The target was a cytoplasmic protein from Micrococcales, possibly a single domain of it.

Target sequence: MVSEDPLVTNPDRYSLLFENEFVRVLDYLDAPGDETSPHEHPNSVMITLTAFHRLLQSGDAEREVALPAGIATWLPAQRHAGRNVGETPTHTIFVELKGVAAGAPDAAAIGPQATIT

Starting nanobody, numbered sequentially along the chain: QVQLQESGGGLVQAGGSLRLSCATSTHLDSNYVMAWFRQAPGKEREFVAVLYLRGSITDYANSVKNRFTISRDNAKNTVYLQMNSLKPEDTAVYYCAAGSIFIRSRLPERYDNWGQGTQVTVSS

Predicted complex (target, then binder):
Amino acid sequence: MVSEDPLVTNPDRYSLLFENEFVRVLDYLDAPGDETSPHEHPNSVMITLTAFHRLLQSGDAEREVALPAGIATWLPAQRHAGRNVGETPTHTIFVELKGVAAGAPDAAAIGPQATIT
Amino acid sequence: QVQLQESGGGLVQAGGSLRLSCATSTHLDSNYVMAWFRQAPGKEREFVAVLYLRGSITDYANSVKNRFTISRDNAKNTVYLQMNSLKPEDTAVYYCAAGSIFIRSRLPERYDNWGQGTQVTVSS
């Protein structure tokens, strides 16, 4: 069984900030042109520290995501890989949920939800 | 508490170069970012460059991209700003700052450690 945990698959990009029985908090940091290997996220809150522009891929599907700095959005459980196609670093915080709330990867999910209205 | 000390400012003709230094009182690890900001008279302090100590990743304000380079010498606990192709509009007091990796690095109010500033004057 091969782990698709971000900390295992992409150790140069993801760092552990802290962890308790409810959440695991990761820091993601890269530079323009950087890519990730495929990895799985549980349901998580994604917080942007920089504006960024990314190309996300899951299987044969892809989605461009451009977000401003300083927002929080929902990242449904999913498996994806990404590339920084912008001109700034991608710097995001992921608050991963544990237990039942972690969910299971949805093959149709690519990237964060577009709406927090 | 980390103390920061800038040096290397001065007067230079347009088109010239300067290198600013920011010495830190202690070694800063990958939990930190180091940044340069600048402030011209009557203006707000503006972002110039940042170095994320994790992975040595850099970012620049558009106005200085391709002219300025931020870098670090771990052996000396020193961060540098190499400024090339200087223009009169680069005239300002330049400040070094340090903050945690958790901050929005372009926002000066998020930094809690600052140097005293060093004057850079670019004459035409």
């Amino acid at each position: 069984m091969v782990s698709e945990d971000p900390l295992v698959t992409n150790p140069d990009r993801y760092s552990l900030l802290f962890e308790n029985e409810f959440v695991r908090v990761l820091d993601y940091l890269d530079a323009p042109g950087d890519e990730t290997s495929p990895h799985e996220h549980p349901n998580s809150v994604m917080i942007t520290l920089t504006a960024f522009h990314r190309l996300l891929q899951s299987g044969d599907a892809e989605r461009e995501v451009a977000l401003p700095a300083g927002i929080a959005t929902w990242l449904p459980a999913q498996r994806h890989a990404g590339r920084n196609v912008g001109e700034t670093p991608t710097h995001t915080i992921f608050v991963e949920l544990k237990g039942v709330a972690a969910g299971a990867p949805d093959a149709a999910a690519i990237g964060p939800q577009a709406t927090i209205t | 508490q980390v103390q920061l000390q800038e040096s290397g400012g001065g007067l230079v003709q347009a088109g010239g170069s300067l290198r600013l230094s920011c010495a830190t009182s202690t070694h800063l690890d990958s939990n930190y970012v180091m940044a340069w900001f600048r402030q011209a008279p009557g203006k707000e302090r503006e972002f110039v460059a940042v170095l994320y100590l994790r992975g040595s990743i850099t970012d620049y304000a558009n106005s200085v991209k391709n002219r300025f380079t931020i870098s670090r010498d771990n052996a000396k606990n020193t961060v540098y700003l190499q400024m090339n192709s200087l223009k009169p509009e680069d005239t300002a007091v330049y400040y070094c700052a340090a903050g945690s990796i958790f901050i929005r690095s372009r926002l000066p109010e998020r930094y809690d450690n600052w140097g005293q500033g060093t004057q850079v004057t670019v004459s035409s």

All structures and binding effects described here were computed, and none was measured.

## Variant 1: R54I

Relative to the starting nanobody, the first parent sequence, R54I greatly weakened the predicted association with the target. R54, in the binder's CDR2, had formed a salt bridge with target D27, hydrogen-bonded to target S15 and the R13 backbone, and rested against target L29. Isoleucine offers neither charge nor side-chain hydrogen bonds, which probably explains why no reliable complex emerged. The swap was dropped.

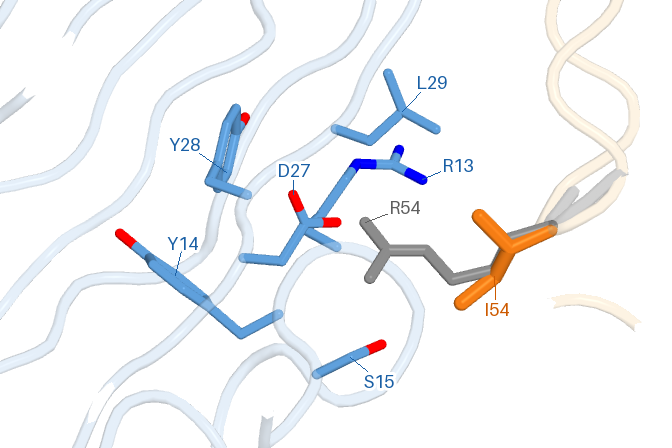
R54I laid onto the parent's pose near target R13, S15, D27 and L29, with the old side chain gray, the new one orange and target residues blue. Here and below, any dashes link polar atoms that lie close in one sampled model; the discussion ignores those that don't recur across predictions.

## Variant 2: Y52I+I57L

Predicted binding after Y52I+I57L was much weaker. In CDR2, Y52 had lain against target L29 and H91, and I57 against target L29, D30 and P89. The variant had no dependable pose. Both replacements were hydrophobic, so shape may have mattered, through either the lost ring or the shifted branch point. Neither was kept.

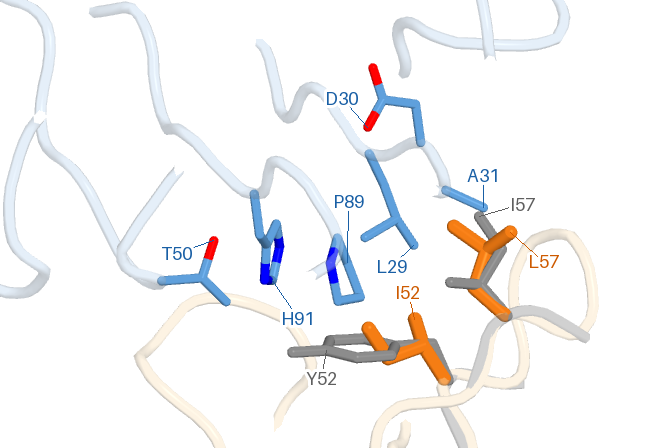
Y52I+I57L laid onto the parent's pose near target L29, D30, P89 and H91.

## Variant 3: I57N+R106I

I57N+R106I was expected to weaken binding sharply, and the parent stayed. Asparagine put a polar amide where binder I57 had met the nonpolar target side chains L29 and P89, while R106, in CDR3, had only grazed target T88. Position 57 was the likelier culprit, but paired swaps and an uncertain pose left that unproven.

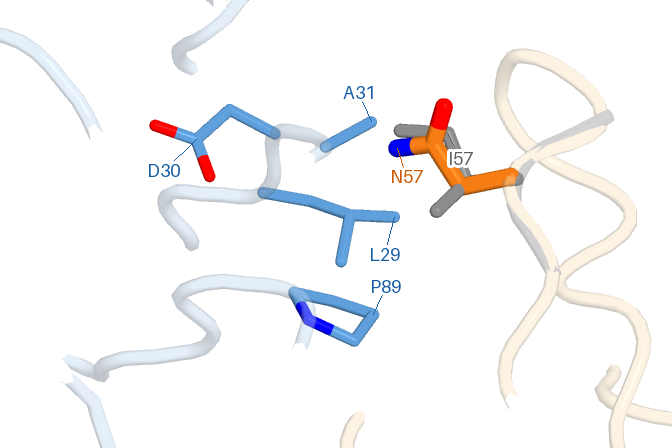
I57N laid onto the parent's pose beside target L29, D30, A31 and P89.

## Variant 4: I57V+R104K

Set against the parent, the I57V+R104K variant was far inferior in predicted binding and was discarded. Valine shortened the binder side chain covering target L29, D30 and P89. Lysine kept the charge of CDR3's R104 but removed the flat guanidinium group from a residue that had touched target L49, A69 and G70. Both swaps were conservative, yet together they left no convincing pose.

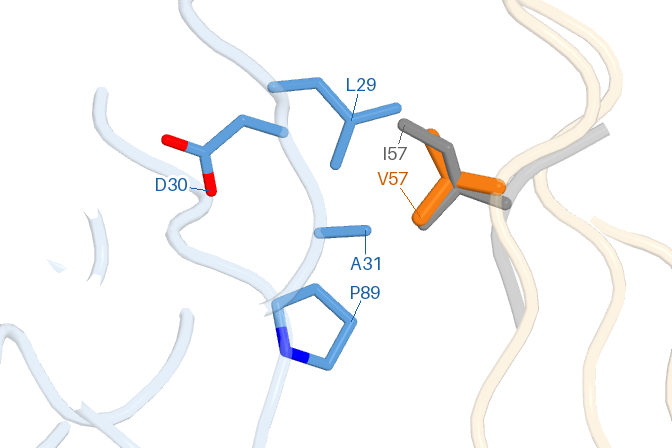
I57V beside target L29, D30, A31 and P89.

## Variant 5: F102Y+D112E

Relative to the parent, F102Y+D112E strengthened the predicted association. In CDR3, F102 had packed against target L17 and I93, whereas the tyrosine retained only L17. Binder position 112 made no lasting target contact with either acid. These contacts did not explain the gain, and neither swap could be credited alone. Both entered the parent sequence.

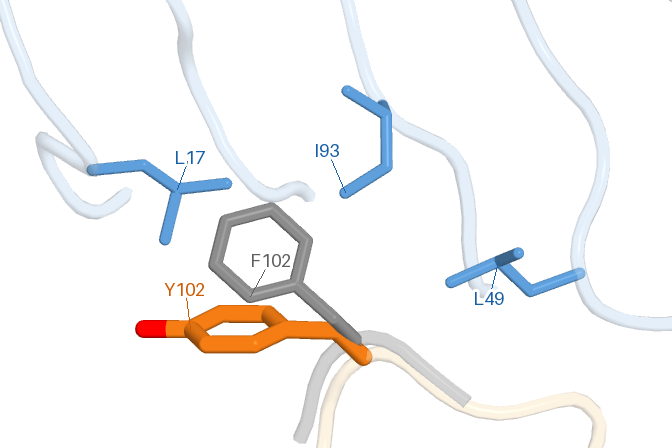
F102Y near target L17, L49 and I93.

## Variant 6: Y52F+Y102F

Computed binding after Y52F+Y102F was much weaker, and the parent was retained. Each swap removed a hydroxyl and kept a ring, at binder 52 beside target L29 and H91 and at binder 102 beside target L17. No trustworthy pose resulted. Phenylalanine at 102 had been compatible with the starting complex, so so small a change offered no obvious explanation.

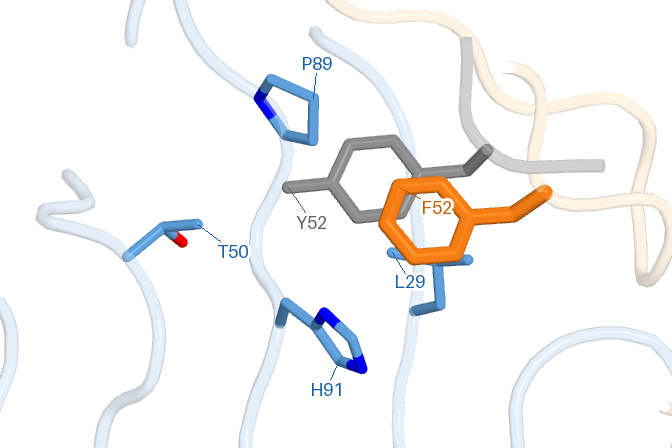
Y52F near target L29, P89 and H91.

## Variant 7: D29S+Y111G

The prediction for D29S+Y111G was a large loss of binding, and both swaps were dropped. Neither the binder's D29, in CDR1, nor its Y111, in CDR3, had touched the target consistently, yet the variant lacked a settled pose. The cause may have been indirect, since exchanging a large ring for flexible glycine can loosen a loop that presents other residues.

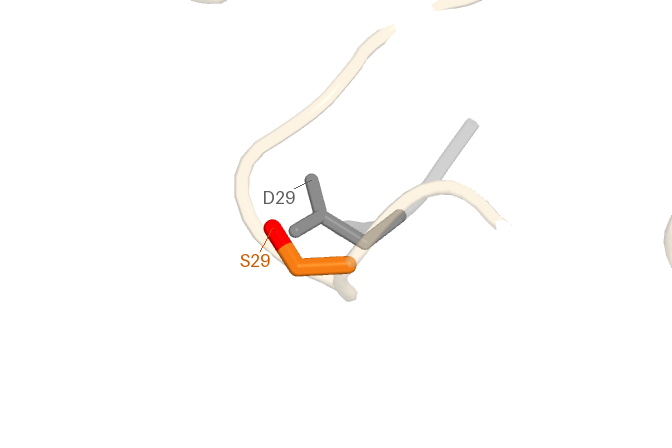
Binder swap D29S, with no target residue close enough to be drawn.

## Variant 8: R54Y

Compared with the parent, the R54Y variant proved far inferior in modelled binding and was set aside. Tyrosine can pack and donate a hydrogen bond, but it could not replace the salt bridge from binder R54 to target D27. As with isoleucine, no reliable complex formed. The two single swaps suggested that the site around target S15 and D27 called for arginine's charge, reach and multiple donors.

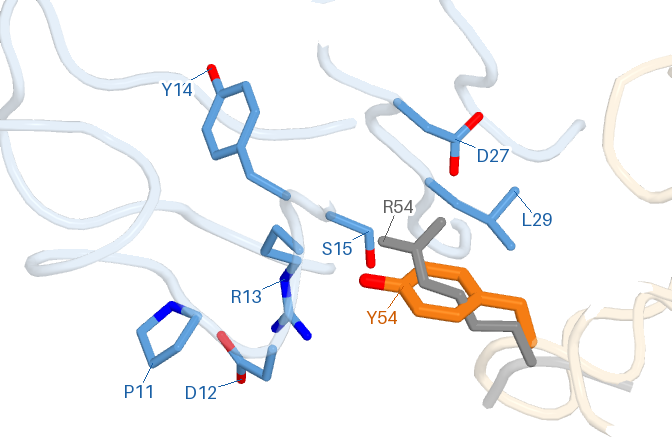
R54Y laid onto the parent's pose near target R13, S15, D27 and L29.

## Variant 9: R54Y+Y102D

Relative to the parent, R54Y+Y102D greatly weakened the predicted association. Besides losing the salt bridge to target D27, the binder exchanged the ring lying on target L17 for a short acid. The pose was again uncertain. Because R54Y alone had already done that much, the variant said little about aspartate at 102, and it was not kept.

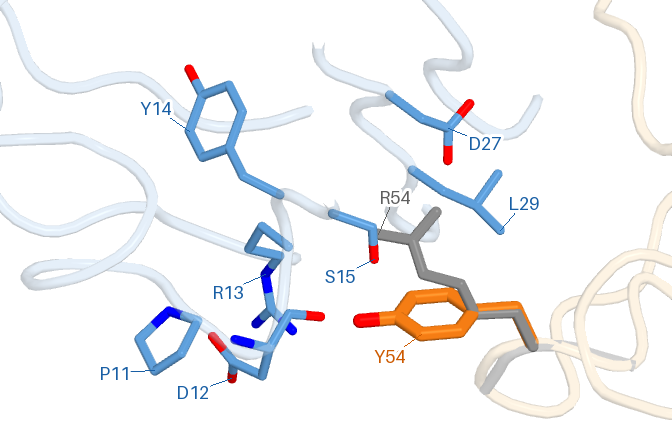
R54Y, from the paired variant, laid onto the parent's pose near target R13, S15, D27 and L29.

## Variant 10: D59N+I103S

Predicted binding after D59N+I103S was much weaker, so the parent stood. D59, in CDR2, had rested on target T88 and P89, and I103, in CDR3, had just brushed target L49. Asparagine kept the size of the first but removed its charge, while serine removed most of the second's hydrophobic bulk. Without a credible pose, the two effects could not be separated.

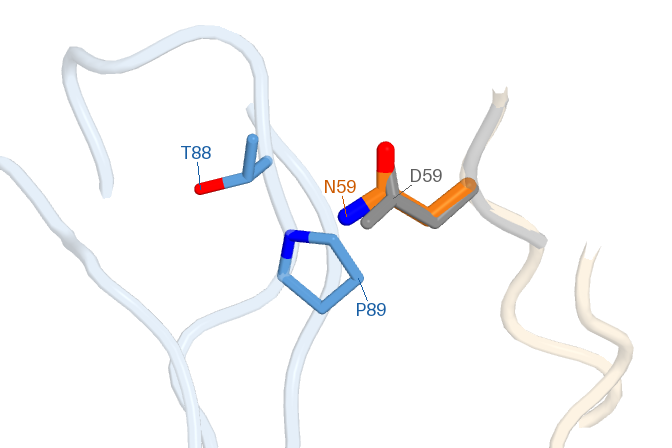
D59N laid onto the parent's pose beside target T88 and P89.

## Variant 11: I57A+Y102K

I57A+Y102K was expected to weaken binding severely. In this parent, binder I57 spanned target L29, D30, A31 and P89, a surface too broad for alanine's methyl group. Lysine replaced the ring against target L17 with a flexible, charged chain. Either loss of packing could have accounted for the lack of a clear pose, and both swaps were discarded.

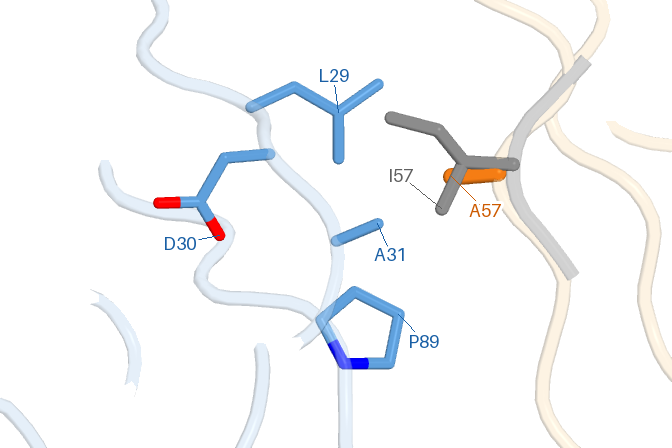
I57A laid onto the parent's pose beside target L29, D30, A31 and P89.

## Variant 12: R104Q

Set against the parent, the R104Q variant was superior in predicted binding and became the new parent sequence. Binder R104 had touched target L49, A69 and G70, while glutamine touched only L49. Binder R54 also lost its hydrogen bond to target S15 and its packing on target L29. The gain belonged to this single swap, although the shrinking contacts did not explain it. Possibly a neutral side chain suited this uncharged patch better.

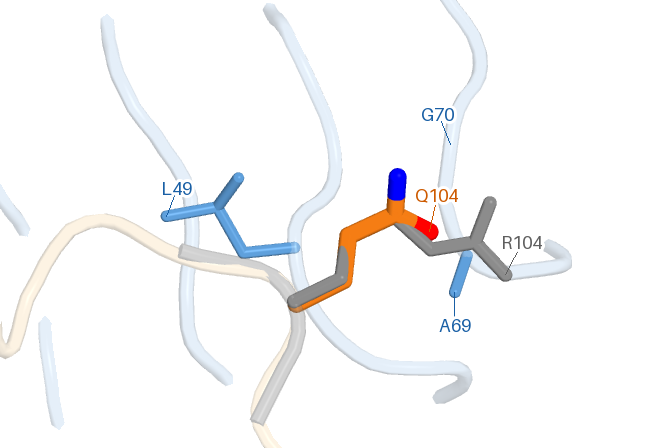
R104Q near target L49, A69 and G70.

## Variant 13: I57A+D59T

Relative to the parent, I57A+D59T sharply weakened the computed association and was dropped. Alanine again cut back the binder's cover of target L29, D30, A31 and P89, and threonine replaced the acid resting on P89. No dependable pose was found. Every variant altering I57 had now fared badly, though always with a second swap present.

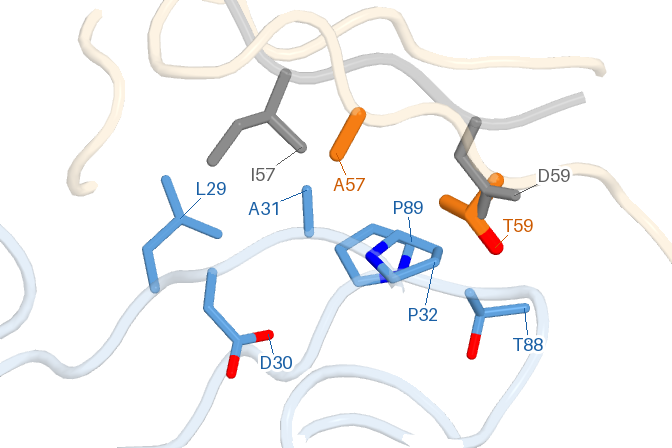
I57A+D59T near target L29, D30, A31, T88 and P89.

## Variant 14: Y102D+Q104E

Modelled binding after Y102D+Q104E was much weaker, and the parent was unchanged. Binder Y102 by now lay against target D27 as well as L17, so aspartate would have brought two negative charges together. Glutamate at binder 104 added a charge beside the hydrophobic target L49. Repulsion and the cost of burying charge were both plausible reasons why no firm pose emerged.

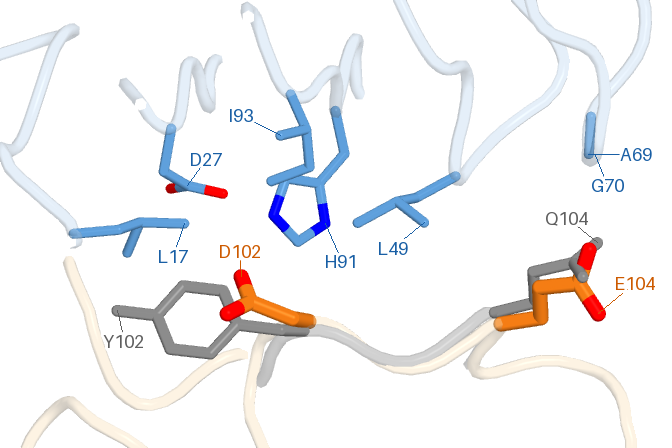
Y102D+Q104E laid onto the parent's pose near target L17, D27, L49, A69 and G70.

## Variant 15: Y52W+D59L

The expectation for Y52W+D59L was far weaker binding, and neither swap was carried forward. Tryptophan enlarged the binder ring that had fitted against target L29 and H91, and leucine replaced the acid beside target P89. The placement of the binder became unreliable. Crowding at 52 or loss of polarity at 59 might have been responsible.

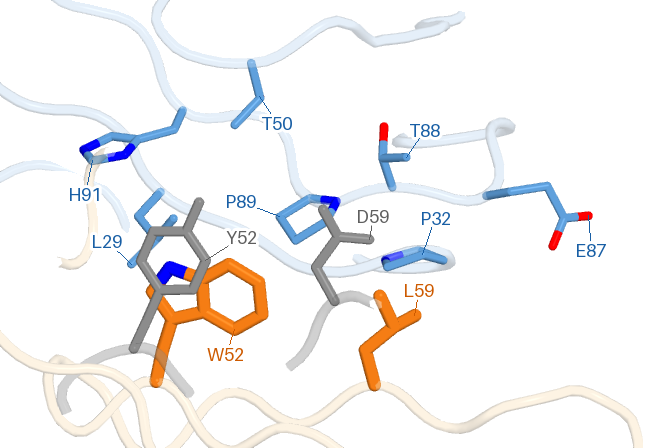
Y52W+D59L near target L29, T88, P89 and H91.

## Variant 16: Y52F+Y102H

Compared with the parent, the Y52F+Y102H variant was far superior in predicted binding, and both swaps were adopted. Binder F52 kept tyrosine's contacts with target L29 and H91. Binder H102 still packed against target L17 and D27 and added a hydrogen bond to D27. Meanwhile, binder R54 regained its bond to target S15 and its contact with target L29.

Histidine plausibly suited a place where a leucine adjoins an acid, since its ring both packs and donates a hydrogen bond. Neither swap was isolated, however. Y52F had also appeared in variant 6, alongside F102 and R104, so its value probably depended on the rest of the binder.

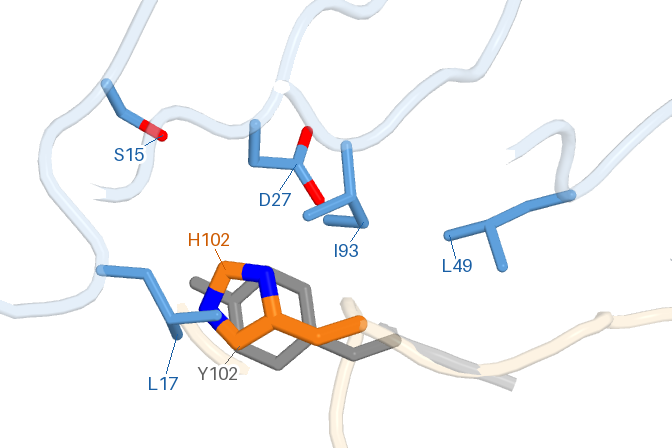
Y102H near target S15, L17 and D27.

## Variant 17: I103L

Relative to the parent, I103L weakened the predicted association and was not kept. Both side chains at binder 103 made only glancing contact with target L49 and H91, so the contacts gave no explanation. Isoleucine's branching near the backbone may have helped to shape CDR3.

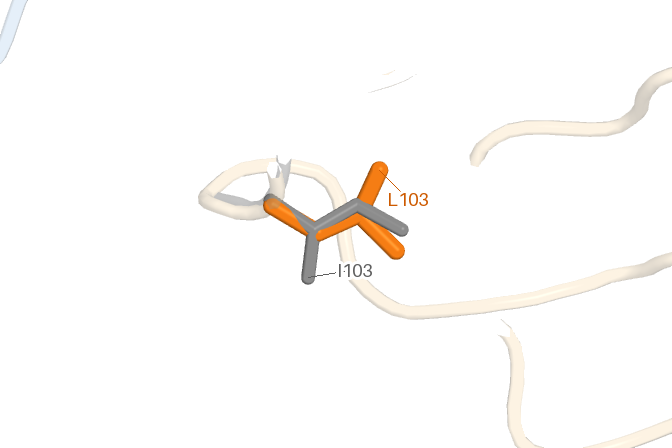
Binder swap I103L, with no target residue close enough to be drawn.

## What the predictions favored

Variant 16 was the best design overall. It carried Y52F+F102H+R104Q+D112E relative to the start, and was predicted to bind far better, with a confidently modelled interface.

Its sequence: QVQLQESGGGLVQAGGSLRLSCATSTHLDSNYVMAWFRQAPGKEREFVAVLFLRGSITDYANSVKNRFTISRDNAKNTVYLQMNSLKPEDTAVYYCAAGSIHIQSRLPERYENWGQGTQVTVSS

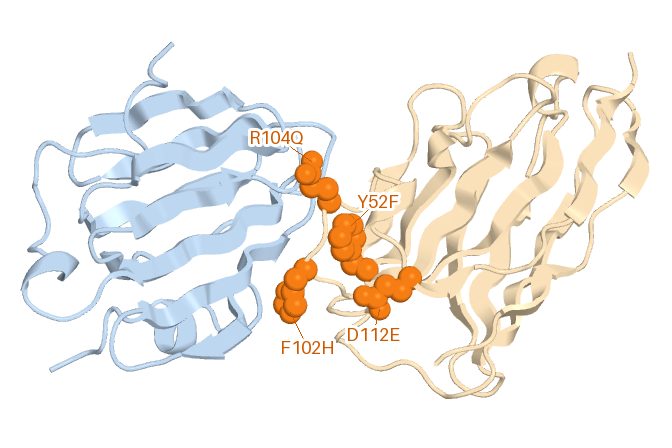
The whole final complex, with the target pale blue, the binder pale orange and the side chains that differ from the start as orange spheres.

The predictions favored two polar partners for the target's strand residue D27: arginine at binder 54, which formed a salt bridge and also bonded to target S15, and histidine at 102, which also covered target L17. Beside them, they favored close hydrophobic packing, with phenylalanine at binder 52 on target L29 and H91 and isoleucine at 57 across target L29, D30, A31 and P89.

Around this center, neutral glutamine at binder 104 was preferred to arginine against target L49, and isoleucine to leucine at 103. Binder D59 rested on target P89, framework K65 formed a salt bridge and a hydrogen bond with target E87, and the backbone of binder I101 bonded to target H91.

The clearest thing to avoid was replacing R54. Paired swaps also argued, less directly, against altering binder I57 or D59, putting aliphatic or oversized residues at 52, placing acids at 102 and 104, and stripping down loop residues merely because they did not touch the target.